User: The target is a YolD-like family protein from Bacillaceae: MDLKDRGMKKWHGFFMPEHVSSLKEMRHNDEKVKKPVLDENQLQEIDETLHVAIEINSPIIITLWIDGFFNKKEGFLHHIHNLDRYVRIVDNLGNASKIDFENIIKVEIAD

The starting design is an 85-residue minibinder: SLRALMERVAERFGNPRMRRLSLEYFRELEEEYGDELEELGIEDEEDAEILYDLVYVFVRQGKPVSAFPELRRMFLAKRRARRAQ

A model of the two together, with the target as the first chain:
Amino acid sequence: MDLKDRGMKKWHGFFMPEHVSSLKEMRHNDEKVKKPVLDENQLQEIDETLHVAIEINSPIIITLWIDGFFNKKEGFLHHIHNLDRYVRIVDNLGNASKIDFENIIKVEIAD
Amino acid sequence: SLRALMERVAERFGNPRMRRLSLEYFRELEEEYGDELEELGIEDEEDAEILYDLVYVFVRQGKPVSAFPELRRMFLAKRRARRAQ
Repeated sequence: MDLKDRGMKKWHGFFMPEHVSSLKEMRHNDEKVKKPVLDENQLQEIDETLHVAIEINSPIIITLWIDGFFNKKEGFLHHIHNLDRYVRIVDNLGNASKIDFENIIKVEIAD
Repeated sequence: SLRALMERVAERFGNPRMRRLSLEYFRELEEEYGDELEELGIEDEEDAEILYDLVYVFVRQGKPVSAFPELRRMFLAKRRARRAQ
């Protein structure tokens, strides 16, 4: 039970450098920001927040970094795909977002 | 079958309570709108996922199954948008 129910072992992927990015957004290069390097506590906080959000079915706000820019996405966490290393959230209009683990900077429970 | 697709899609998603409620809602849709559901022509998991997502949203919003015409319009629009990629 502990190994299956504890996401930290399944979530250790957040600590590994892996980049599966696609450049979908055109922006000025001089506005780009370097990718933040998350420490172990930040990665663990992300992991814990995702697991709580699944259990209580609460909306979350995910802060992303993609190709030099920060963005925020809000929605309900539908699935955490550990093998393919992404999460899938769906908003109140039914719009789905696939968010790769490597792009996640911060996760918050939305009120 | 559509029910089998919905059950497979639901296994990949979310909060167990919401999964149960969403599948219950879908079964009510089958009872009231079964012919209309078959007319959607859902034959793969990608289309079923769109339907499941909308069921999940409607369950969260407390919408009755009589809101199916709205759900159907949203499904068709989202499927069309995906296929146009």

Where do they meet?

Advisor: The site includes target helix residues I54 and E55, strand residues F76 to H79, R88 and V90, and loop residues N57, N92 and L93. The binder covers it mainly with helix 3 and the loop after helix 1. All structures and outcomes here are computed predictions, not laboratory measurements. Mutations are in the binder, and each design is compared with the best so far, the incumbent.

User: Say what R60N does to the interaction.

Advisor: It is predicted to tighten it greatly, and this design becomes the incumbent. On helix 3, R60 rests against target F76. Asparagine keeps that contact and adds a hydrogen bond to target N57, so a short amide probably fits better. The gain comes although binder R12 and D53 lose their hydrogen bonds to target H79 and H78, respectively.

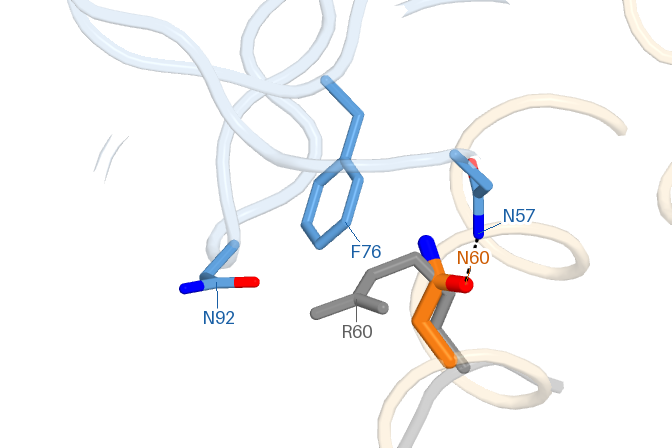
R60N beside target N57, F76 and N92, with the old side chain gray, the new one orange and target residues blue. Throughout, dashed lines are the polar contacts of just the one model drawn; the text follows the consensus of the predictions, so the two can differ.

User: What consequence does G14W have for binding?

Advisor: Predicted binding becomes much weaker. G14, in the binder's loop, forms a backbone-to-backbone hydrogen bond with target H78. Tryptophan trades it for packing against target I54, H79 and I80. Binder N15 also loses its bond to target E55, and binder Y56 its packing against target N57.

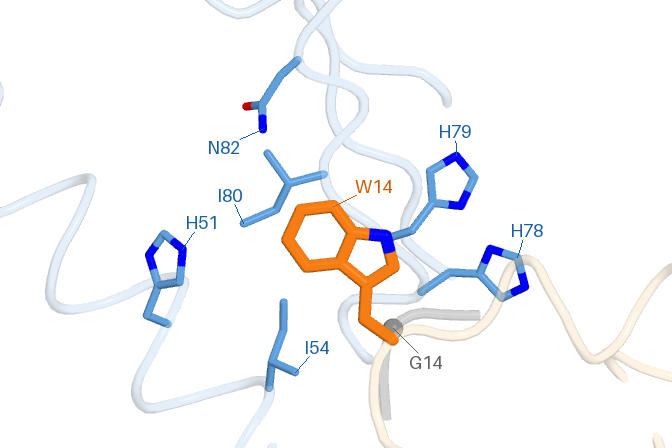
G14W among target I54, H78, H79 and I80.

User: I'm thinking about G14Y. Worth it?

Advisor: Probably not; binding is predicted to fall sharply. Tyrosine touches target I54, but the backbone bond to target H78 disappears again, as does binder Y56's packing against target N57. Both aromatic rings may be too bulky for the close approach glycine allows.

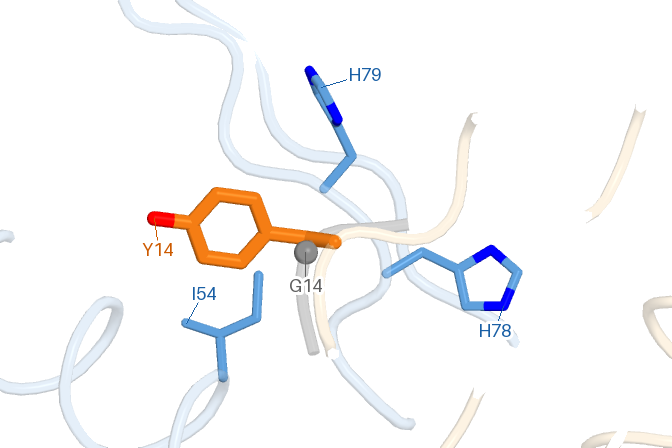
G14Y near target I54, H78 and H79.

User: Explain whether F13D with V57L gains or loses affinity.

Advisor: It loses a great deal of predicted affinity. In the incumbent, loop residue F13 lies against target H78, and V57 on helix 3 against target N92. The double mutant cannot be placed reliably, and this design alone cannot apportion the loss.

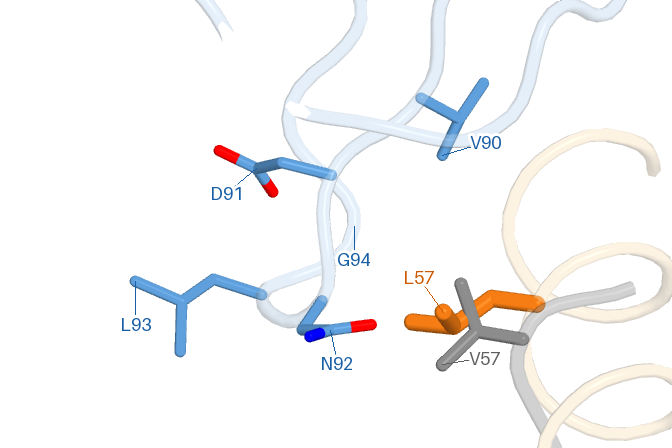
V57L alongside target V90 to G94.

User: Characterise the outcome of D53M.

Advisor: Severely impaired binding, as modelled. D53 on helix 3 forms a salt bridge with target R88 and touches target V90. Methionine lacks the charge for that bridge, a plausible cause, although its own placement is uncertain.

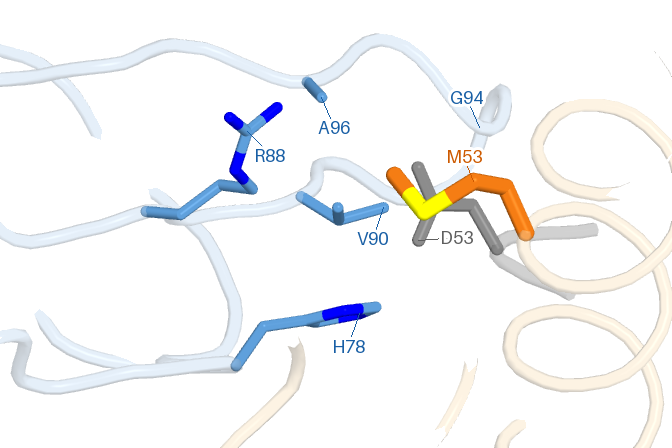
D53M with target H78, R88 and V90.

User: Judge D53P: does binding drop?

Advisor: Yes, a steep drop is predicted, with no dependable arrangement of the complex. Proline also removes the charge facing target R88, and may distort helix 3 besides.

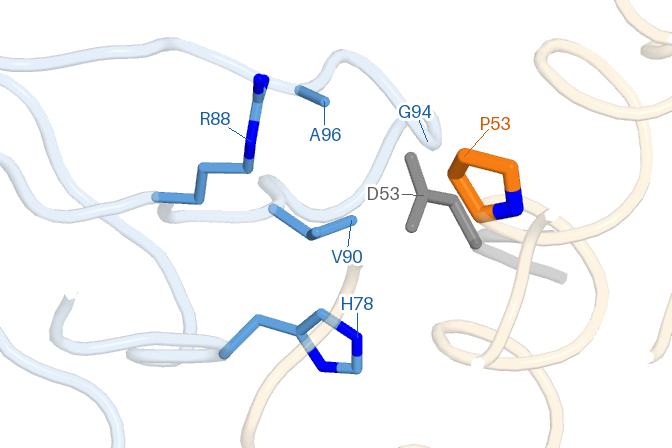
D53P near target H78, R88 and V90.

User: Say what F13D alone does to the interaction.

Advisor: It is expected to loosen it greatly. Aspartate still touches target H78, and binder R12, Y56 and Q61 gain contacts. However, binder N15 loses its bond to target E55, and Y56 its packing against target N57. A negative charge here may unsettle the loop. Since F13D is damaging by itself, V57L's effect remains unknown.

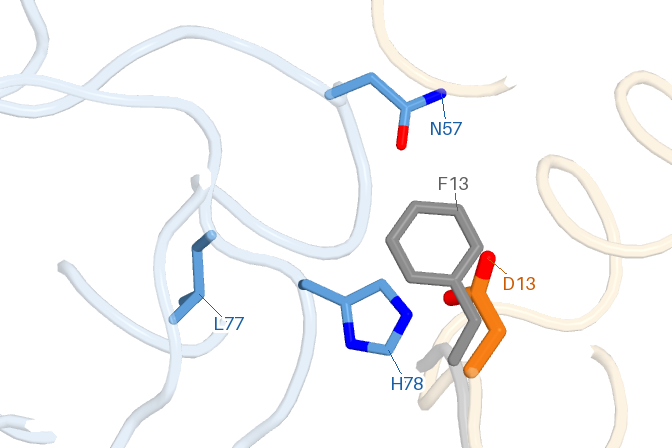
F13D beside target N57, L77 and H78.

User: What consequence does V57Q have?

Advisor: Computed binding becomes far weaker. Valine sits against target N92, whereas the glutamine design has no trustworthy pose. A compact nonpolar side chain may suit this spot better than a longer polar one.

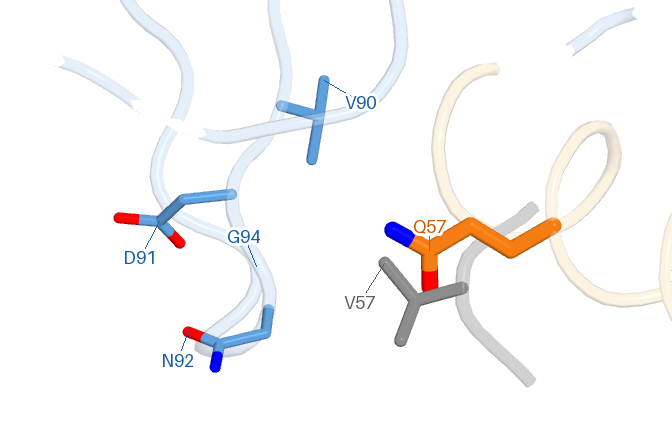
V57Q with target V90, D91, N92 and G94.

User: Is Q61F worth making?

Advisor: Probably not; a large fall in binding is predicted. Q61 on helix 3 hydrogen-bonds to the backbone of target N92. A phenyl ring cannot do that, which may explain the loss, though its position is unresolved.

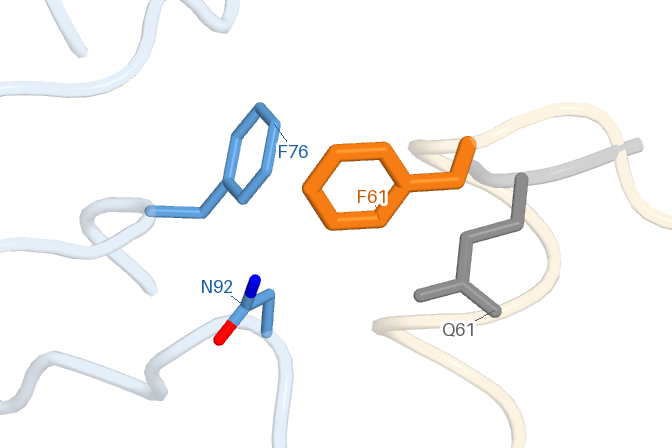
Q61F near target F76 and N92.

User: Does E49L gain or lose affinity against the incumbent?

Advisor: It loses affinity in the prediction. E49 on helix 3 both touches target R88 and forms a salt bridge with it. Leucine retains only the packing, and binder R12's restored bond to target H79 does not compensate. The charge pairing therefore seems to matter.

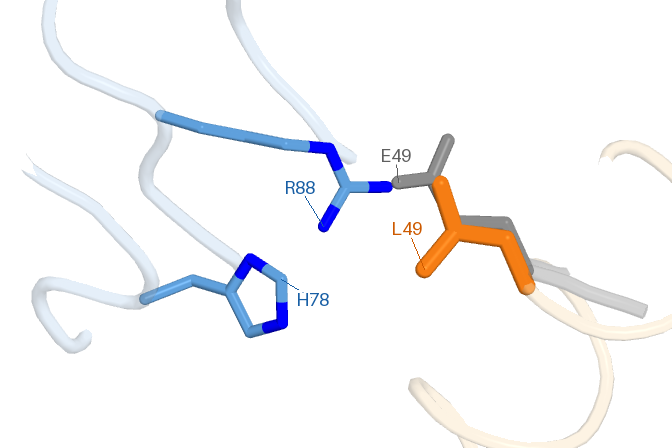
E49L beside target H78 and R88.

User: Characterise the outcome of K78R.

Advisor: Predicted binding is badly impaired. K78 on helix 4 hydrogen-bonds to target N95 and the backbone of target L93, while touching target G94. Arginine yields no reliable pose despite keeping the charge, so its longer reach and broad tip may fit poorly.

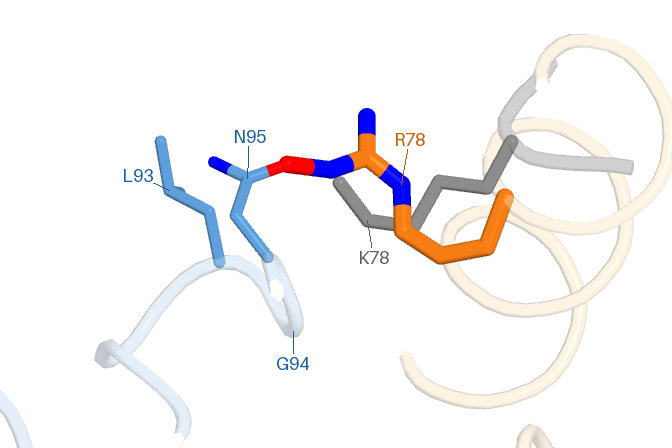
K78R alongside target L93, G94 and N95.

User: Judge F13D with D53M: does binding drop?

Advisor: Yes, it is predicted to drop heavily, as with each mutation separately. The pair removes the ring against target H78 and one acid paired with target R88. The modelled complex is too uncertain to show what replaces them.

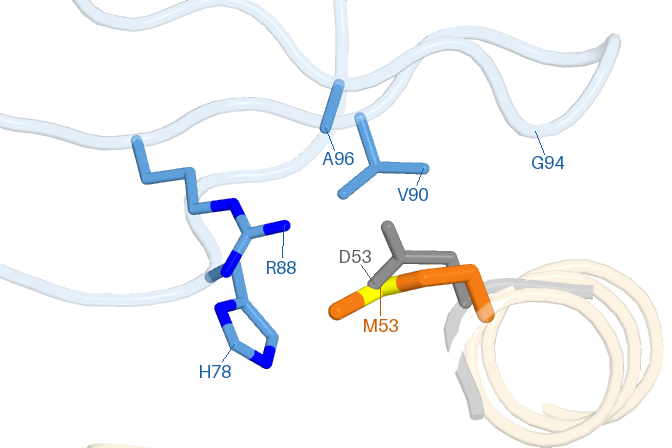
D53M among target H78, R88 and V90.

User: Say what N15E does to the interaction.

Advisor: It loosens the modelled interaction greatly, so the R60N design remains the incumbent. Loop residue N15 hydrogen-bonds to the backbones of target I54 and E55. Glutamate's placement is unclear, but it lacks the amide donor those bonds probably require.

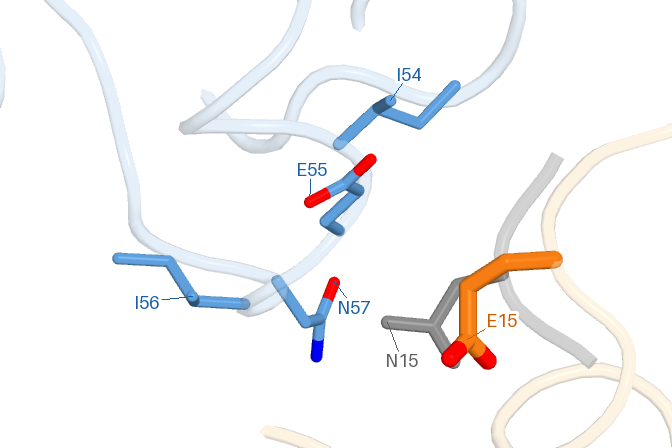
N15E near target I54 to N57.

User: What consequence do Y56F and K78H have together?

Advisor: Predicted binding becomes stronger, and both join the incumbent. On helix 3, F56 keeps tyrosine's packing against target N57 and F76, but loses the hydrogen bond to N57 and the contact with target V90. Binder H78 keeps lysine's contacts with target L93 and G94, and rests against target N95 instead of hydrogen-bonding to it. These contacts do not readily explain the gain, and neither mutation can be credited alone.

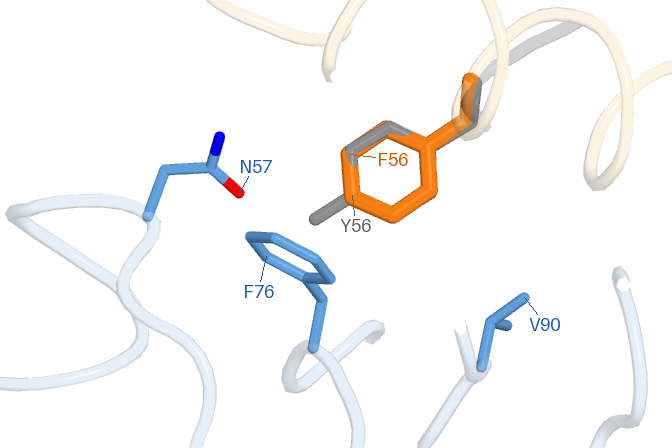
Y56F with target N57, F76 and V90.

User: I'm considering F13V. Worth it?

Advisor: Probably not; binding is expected to fall, and the incumbent stays. Valine touches target H78 as phenylalanine does, so the contacts leave the decline unexplained.

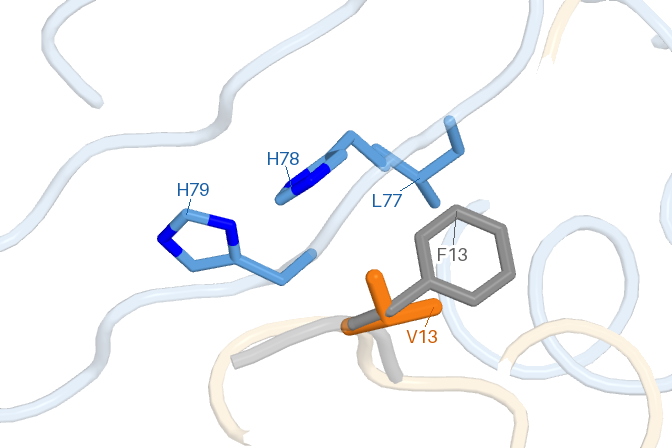
F13V beside target L77, H78 and H79.

User: Explain whether F13Q gains or loses affinity.

Advisor: It gains predicted affinity and becomes the incumbent. Where phenylalanine leans on target H78, glutamine only grazes target L77, H78 and H79. Meanwhile, binder R12 regains its backbone hydrogen bond to target H79, and binder F56 now reaches target H78. A flexible, neutral side chain may let its neighbours settle in a way that aspartate and branched valine do not.

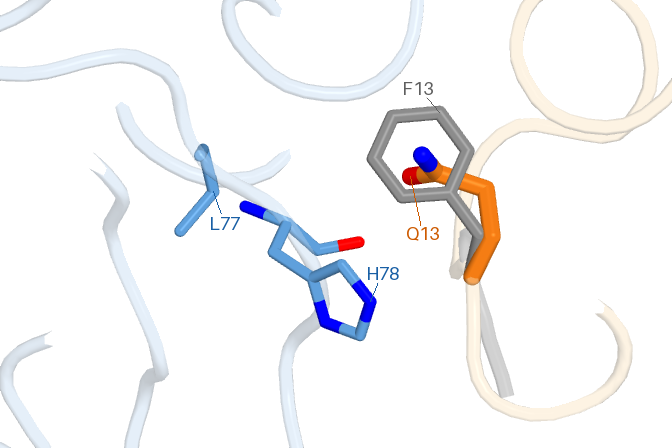
F13Q near target L77 and H78.

User: Which design is best overall?

Advisor: The one carrying F13Q, Y56F, R60N and K78H. It is predicted to bind far better than the start, with a confidently modelled interface.

Its sequence is: SLRALMERVAERQGNPRMRRLSLEYFRELEEEYGDELEELGIEDEEDAEILYDLVFVFVNQGKPVSAFPELRRMFLAHRRARRAQ

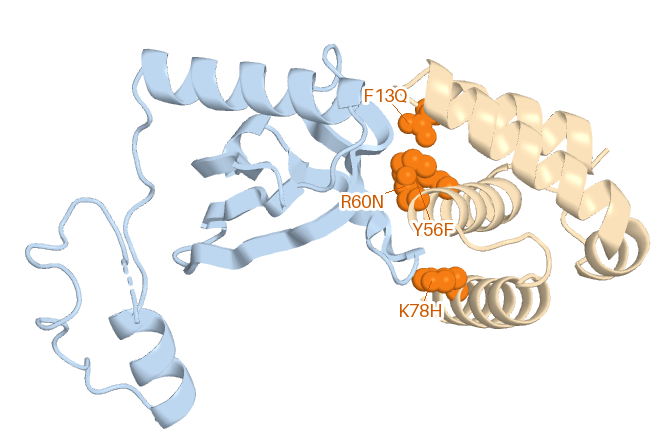
The final complex, with the target pale blue, the binder pale orange and side chains that differ from the start as orange spheres.

User: What does this target want from a binder?

Advisor: Around the binder's loop, the predictions favor backbone hydrogen bonds from R12 and G14 to target H79 and H78, an amide at 15 for the backbones of target I54 and E55, and neutral glutamine at 13.

On helix 3, they favor acids at 49 and 53 facing target R88, an aromatic ring at 56 against target F76, H78 and V90, and compact valine at 57 against target N92. Amides at 60 and 61 suit target N57 and N92, although Q61's bond is not evident in the final complex. Binder M18 and M74 add packing against target N57 and L93. Histidine at binder position 78, assessed only alongside F56, fits target L93 to N95.

The predictions argue against bulky rings at 14, aspartate or valine at 13, glutamate at 15, uncharged replacements at 49 or 53, glutamine at 57, phenylalanine at 61 and arginine at 78.